# Mutating a minibinder against a cupin barrel protein

The binder covered an exposed β-strand of the target, the loops at either end and part of a neighbouring strand. This surface, on a Cupin 2 conserved barrel domain-containing protein from Pseudomonadota, mixed hydrophobic and charged side chains.

Target sequence: MLKEEFFAGLEADDFAPAVSIERPVGYAMGEHQHDFDARALIIAGQITLQVAGIATTYSVGDVFRLAAGTPHHESAGPDGVTFLSGRRTQAV

Starting minibinder, 93 residues: GKVIVSEVKNMPPDLQKQIVKAAEKVASKNFDDLDAEDLAFDLAKVALKYGYFVGESDKLFLTKDEKTKNTKAVIYIEGKDGDGILIRFSVPN

Predicted starting complex, target first:
């Protein structure tokens, strides 16, 4: 997915403005969850998410989506990862 | 917490002032629970008005420098021409 297409999708779906997130090789975060919907486009390296015991690796051009309240683990690939990250707080 | 401006490159003075003010407000809240990504998203709301984007990076920690030993977050705000500001958040020892 192109950056412009990703940004347009965030705006259309009422996501907050994206930020760039950079993590080094060896980055890992144990099980956690968010109170917001997450959507991210990988622009460098790789990230692996483990959701419900299933690990998925996302590479450049891939988009991942996590609904609010989804428990997950995450780890950067062998060259780290950079991704454009968007958040959407759920309405009541 | 303490906000340290590390580098400024041709940023409009009004934007720089608003960015620093927003960062200081976030740092004054609950410093023990401060999340670097939360700060980056808060600053993105200010920066978007001026067409600047925001990044947060663990790769920018400078562990060789005494000034960076207590850094909790490194946040950059950058325009298309490489103009912008680099901000570090420090925790007191």
């Amino acid at each position: 997915m192109l950056k412009e297409e990703f940004f347009a999708g965030l705006e259309a779906d009422d996501f907050a403005p994206a930020v760039s997130i950079e993590r080094p090789v060896g980055y890992a975060m144990g099980e956690h969850q968010h109170d917001f919907d997450a959507r991210a486009l990988i622009i460098a390296g790789q990230i692996t998410l483990q959701v419900a015991g299933i690990a998925t690796t996302y590479s450049v051009g891939d988009v991942f989506r996590l609904a609010a309240g989804t428990p997950h683990h995450e780890s950067a690939g062998p060259d780290g990862v950079t991704f454009l990250s968007g958040r959407r707080t759920q309405a009541v | 917490g303490k906000v340290i401006v590390s580098e400024v490159k041709n940023m409009p003075p009004d934007l720089q002032k608003q960015i620093v003010k927003a960062a200081e407000k976030v740092a004054s809240k609950n410093f023990d629970d401060l999340d670097a990504e939360d700060l980056a998203f808060d600053l993105a709301k200010v920066a978007l008005k001026y067409g600047y984007f925001v990044g947060e990076s663990d790769k920018l920690f400078l562990t060789k420098d005494e000034k960076t030993k207590n850094t909790k977050a490194v946040i950059y705000i950058e325009g298309k021409d490489g103009d912008g500001i680099l901000i570090r958040f420090s925790v007191p020892n």

All structures and binding outcomes described here were predicted by computation, not measured.

The binder's second strand paired with the target through backbone hydrogen bonds to target Ser20 and Glu22. Its second helix lay across target Pro17, Val19, Ile21 and Ser85 to Arg87, and formed salt bridges with target Arg23 and Arg87. Each variant was made from, and compared with, the best design so far. All mutations were in the binder.

## The interface helix and the paired strand

L48S replaced a leucine of the second helix that rested on target Pro17. The variant was a better predicted binder, and the mutation was kept. Ser48 still touched Pro17, while binder Arg88 gained a salt bridge with target Glu22 and binder Tyr76 lost its hydrogen bond to target Ser20. A small polar residue may have let the binder settle differently.

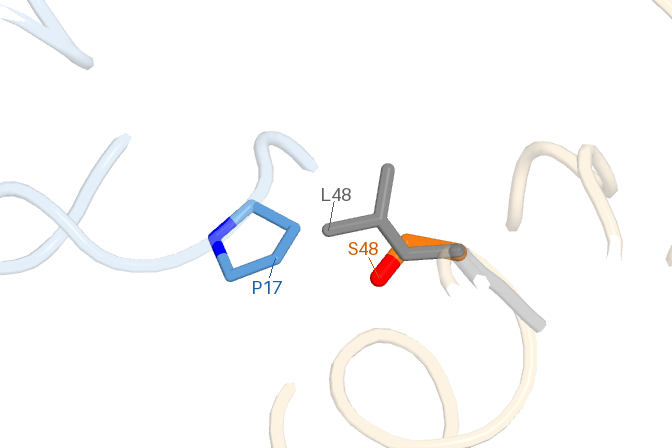
L48S beside target Pro17, with the old side chain gray, the new one orange and the target blue. Here and below, any dashes link polar atoms that lie close in one sampled model; the text goes by what most predictions agree on, which may be fewer bonds.

V54L lengthened a strand residue that lay against target Val19 and shared a backbone hydrogen bond with target Ser20. It was predicted to destabilize the complex greatly. No reliable binding arrangement emerged. Valine's β-branched shape favors strands, and leucine may have fitted poorly where the backbones met.

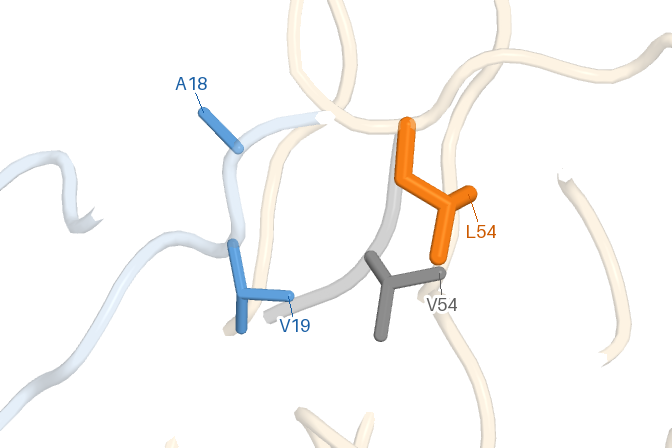
V54L superimposed on the earlier design's pose, near target Ala18 and Val19.

D58V changed a loop aspartate that only grazed target Glu22, Arg23 and Pro24. This gave a poorer predicted binder. The binder shifted: Val58 now met target Val19 and bonded to the backbone of Ser20, while binder Val54 and Glu56 lost their backbone hydrogen bonds to the target. The valine apparently encouraged a different, less favorable strand pairing.

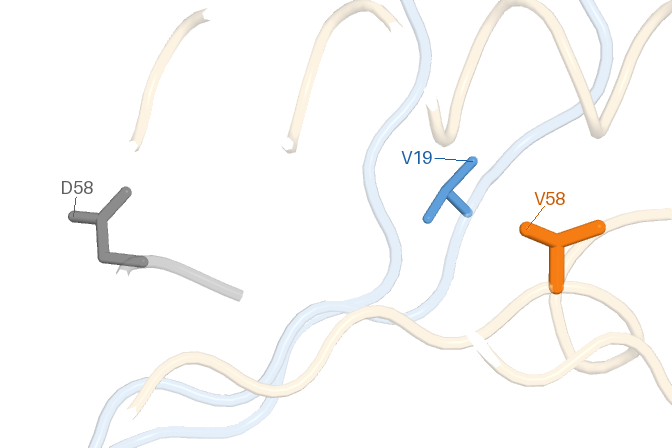
D58V near target Val19, with the old binder overlaid on the new pose.

E56Q and F61L came together. Binder Glu56 had bonded to the backbone of target Ser20 and Glu22 and formed a salt bridge with Arg23, while binder Phe61 lay against target Glu22 to Pro24. Predicted stability was essentially unchanged, and neither mutation was kept. Gln56 retained the backbone bonds and hydrogen-bonded to Arg23, Leu61 touched only Glu22, and binder Arg88 lost its salt bridge. The charge at position 56 seemed dispensable.

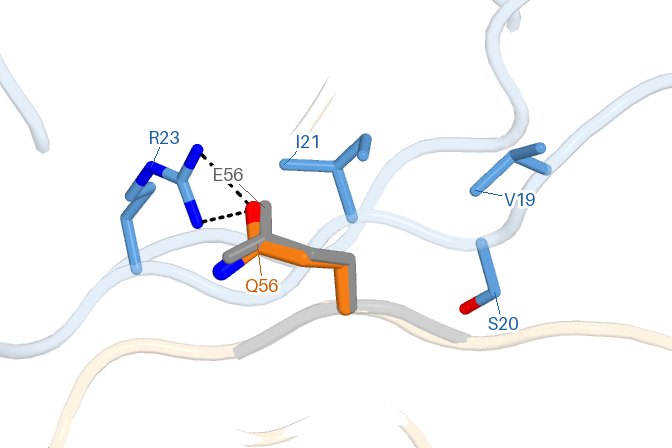
E56Q with target Val19, Ser20, Ile21 and Arg23.

E56K reversed the charge of that glutamate, the partner of target Arg23. The variant was neither a better nor a poorer predicted binder and was set aside. Lys56 preserved the backbone bonds despite sitting near the like-charged arginine, suggesting that strand pairing mattered more than the salt bridge.

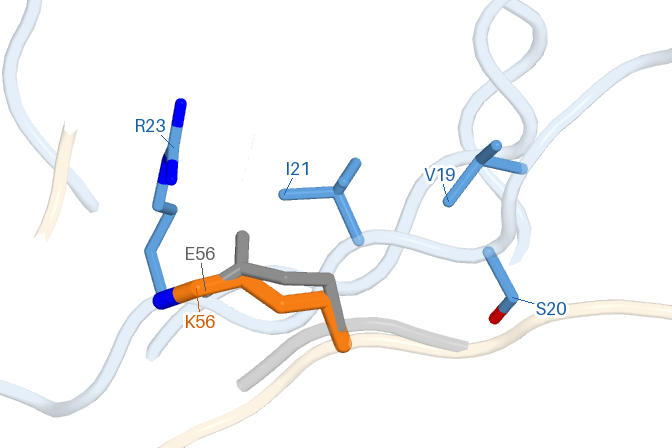
E56K beside target Val19 to Ile21 and Arg23.

E56D and R88E altered the binder's salt-bridge partners for target Arg23 and Glu22, respectively. Together they were predicted to destabilize the complex severely, and the binder could not be placed with confidence. Aspartate suits strands poorly, and Glu88 might have repelled Glu22, but the two effects could not be separated.

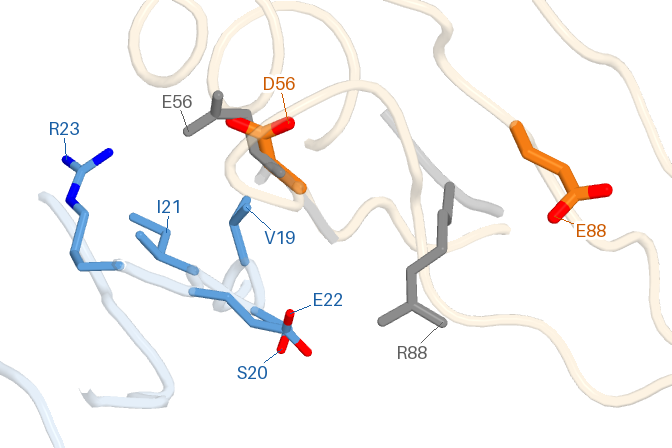
E56D and R88E with target Val19 to Arg23.

S28V changed a loop residue with no consistent target contact, and the accompanying E56L removed the glutamate paired with target Arg23. The result was a better predicted binder, and both mutations were carried forward. Leu56 kept the backbone bonds, binder Lys59 gained a salt bridge with target Glu22, and binder Phe61 lost its contacts. Leucine may have suited the nonpolar surroundings of target Val19 and Ile21, though this variant alone could not assign credit.

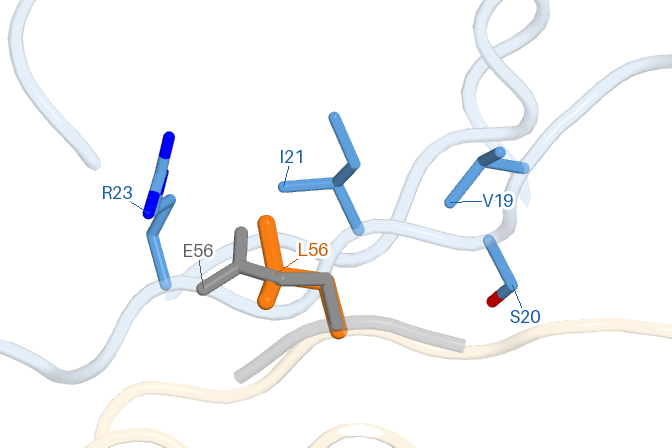
E56L near target Val19, Ser20, Ile21 and Arg23.

## The loop and the helices

D58E extended an aspartate that now formed a salt bridge with target Arg23 and touched Pro24. Predicted binding stayed about level, so aspartate remained. Glu58 kept the proline contact without the salt bridge, which suggested that this bridge contributed little.

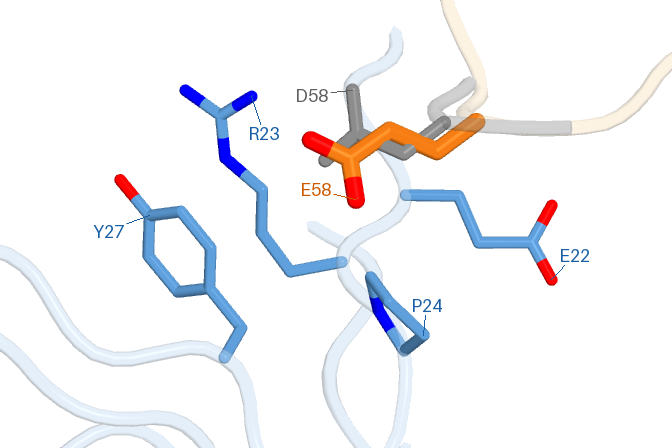
D58E among target Glu22, Arg23, Pro24 and Tyr27.

A44M enlarged a second-helix residue in faint contact with target Pro17, Ala18 and Val19. The mutation was predicted to destabilize the complex. Met44 pressed against Pro17 and Val19, but binder Ala40 lost its contact with Val19, Ser57 its hydrogen bond to target Glu22, and Asp58 its salt bridge. The added bulk probably nudged the partners apart.

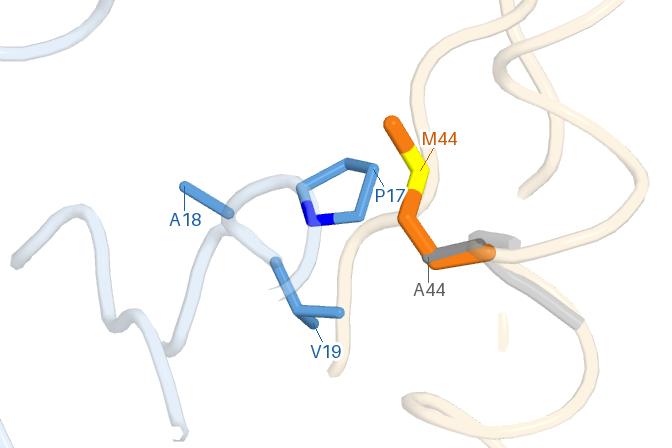
A44M facing target Pro17, Ala18 and Val19.

F41W was combined with E66K. Binder Phe41 had covered target Val19 and Ser85 to Arg87, and binder Glu66, in the third helix, had sat near the like-charged target Glu22. This was a much poorer predicted binder. Trp41 reached target Ile21 but left Gly86, Lys66 made no lasting contact, and binder Ser57, Asp58 and Lys59 lost their polar links to the target. The larger ring may have been too bulky, although neither mutation was tested alone.

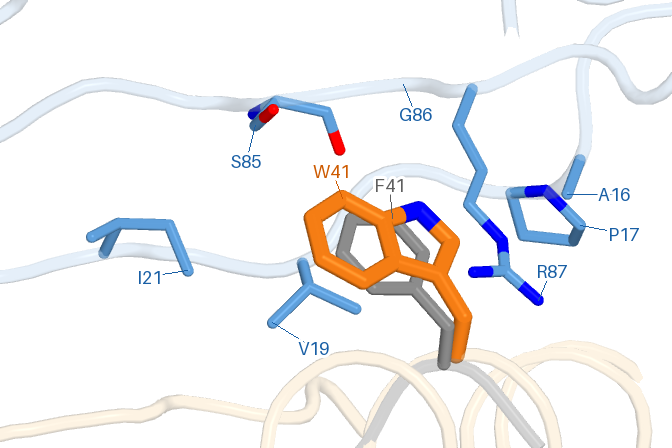
F41W with nearby target residues, including Val19, Ile21 and Ser85 to Arg87.

A23L replaced a first-helix alanine that made no regular contact with the target. It was predicted to stabilize the complex and joined the best design so far. Leu23 also stayed off the target, so the contacts did not explain the gain. Better packing within the binder was one possibility.

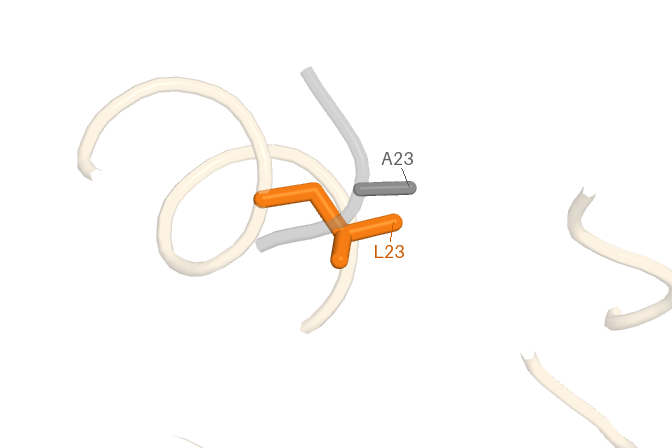
A23L, with the old binder overlaid on the new pose and no target residue near enough to draw.

## The helix and strand around target Val19

F41H put a smaller, polar ring where phenylalanine covered target Val19 and Ser85 to Arg87. It made a comparable predicted binder and was not adopted. His41 hydrogen-bonded to Ser85 and Arg87 but no longer touched Gly86, and binder Ala40 lost contact with Val19. The new bonds may have offset reduced hydrophobic packing.

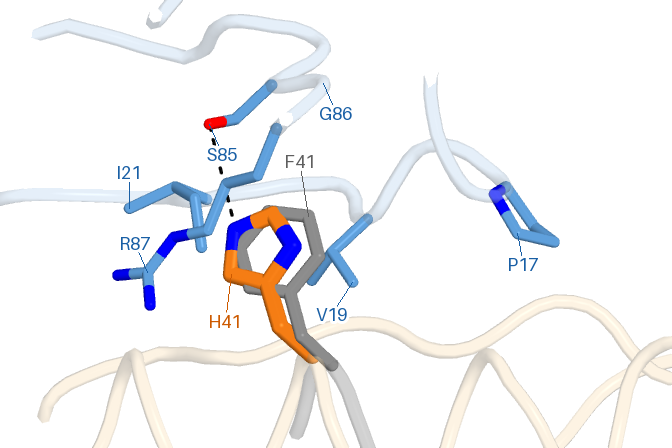
F41H beside target Pro17, Val19, Ile21 and Ser85 to Arg87.

F41H was then paired with L56E, which restored glutamate where leucine bonded to the backbone of target Ser20 and Glu22. A large destabilization was predicted. His41 again made its hydrogen bonds, but Glu56 lost the strand pairing and formed a salt bridge with target Lys3. Since histidine alone had been tolerated, suspicion fell on the glutamate.

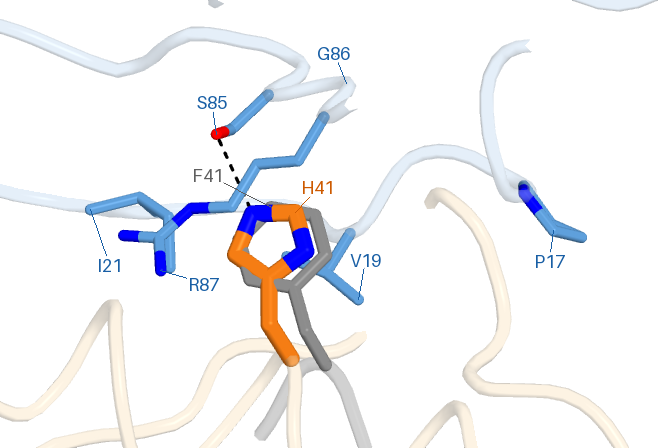
F41H near target Val19, Ile21, Ser85 and Arg87.

G55S, at a glycine that brushed target Ser20, accompanied L56E at the adjacent strand-pairing position. The variant was a poorer predicted binder. Ser55 made only light contact with target Val19 and Ser20, while Glu56 kept the backbone bonds and regained the salt bridge with target Arg23. That bridge apparently could not compensate for the changes.

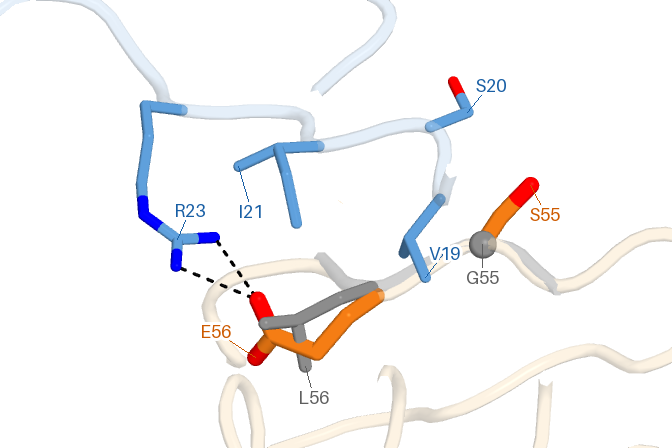
G55S and L56E with target Val19, Ser20, Ile21 and Arg23.

F41H, over target Val19 and Ser85 to Arg87, was also tried with K45E, at a lysine that skimmed target Ala16 and Pro17. The pair was predicted to destabilize the complex strongly. His41 formed its hydrogen bonds and Glu45 rested on Ala16, so the contacts offered no clear cause. The charge reversal, alone or together with histidine, was the likely source.

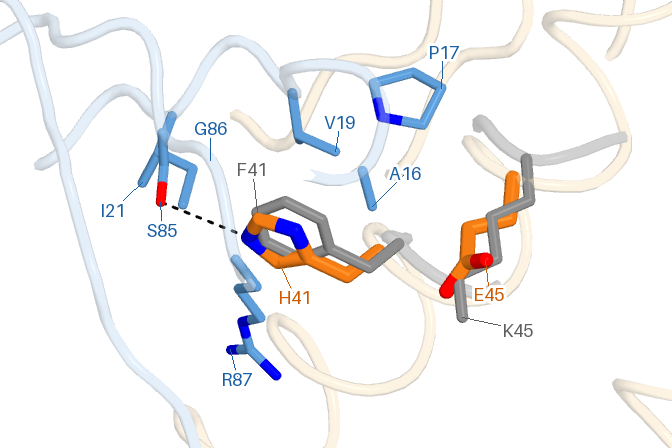
F41H and K45E with target residues including Ala16, Pro17, Val19 and Arg87.

L56E by itself replaced the leucine paired with target Ser20 and Glu22. It produced a far poorer predicted binder. Glu56 held the backbone bonds and bridged to target Arg23, but binder Asp58 lost its own bridge to that arginine, and binder Ser57 its hydrogen bond to Glu22. This isolated the value of leucine in this design, where glutamate may have competed for Arg23 and unsettled the loop.

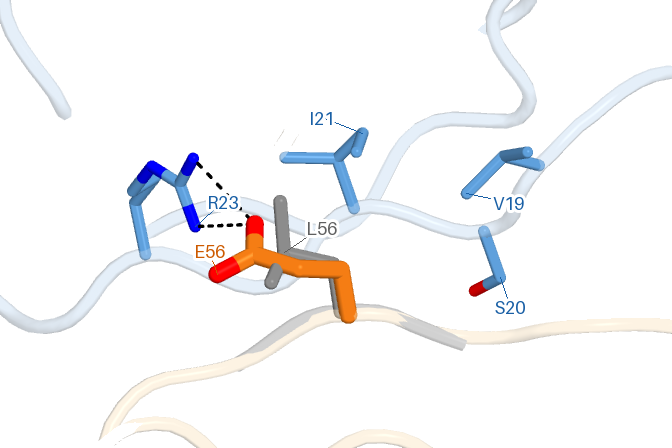
L56E beside target Val19 to Ile21 and Arg23.

K45E and L56E placed glutamates both at the lysine bordering target Ala16 and Pro17 and at the strand-pairing leucine. The complex was predicted to be greatly destabilized. Glu45 scarcely met the target and Glu56 bridged to target Arg23, while binder Ser57 and Lys59 lost their bonds to target Glu22. L56E alone could have accounted for the decline.

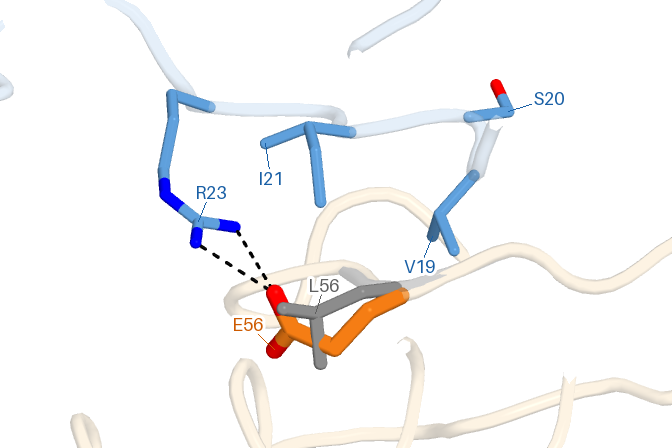
L56E with target Val19, Ser20, Ile21 and Arg23.

## The whole interface

The best design overall carried L48S, S28V, E56L and A23L. It was a far better predicted binder than the starting design, with a confidently modelled interface.

Final sequence: GKVIVSEVKNMPPDLQKQIVKALEKVAVKNFDDLDAEDLAFDLAKVASKYGYFVGLSDKLFLTKDEKTKNTKAVIYIEGKDGDGILIRFSVPN

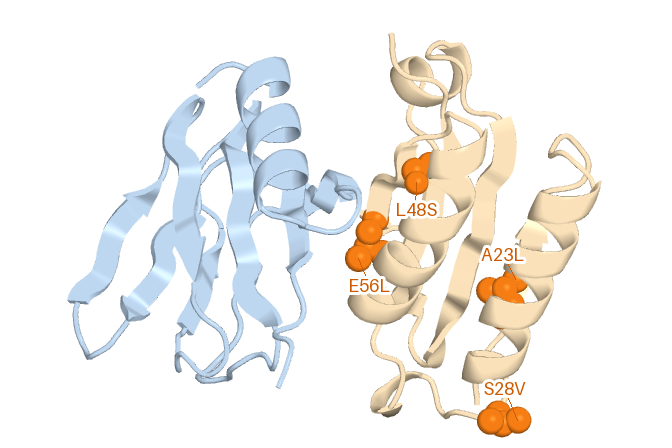
The final complex, with the target pale blue, the binder pale orange and the mutated side chains as orange spheres.

The predictions favored a binder strand that paired with target Ser20 and Glu22, with valine at position 54 and leucine at 56. Beyond it, binder Ser57, Asp58 and Lys59 supplied polar partners for target Glu22 and Arg23, although glutamate served as well at 58. Binder Phe53 covered target Phe7 and Leu84.

On the helix, the favored design kept the untested acids Glu37 and Asp38 facing the target's arginines, with phenylalanine at 41, where histidine alone was tolerated, and small residues at 44 and 48. Leucine was preferred at binder position 23, away from the interface. The predictions disfavored extra bulk at 44 or 54, valine at 58 and a return to glutamate at 56, as well as the combinations containing Trp41 and Lys66, Asp56 and Glu88, or Glu45.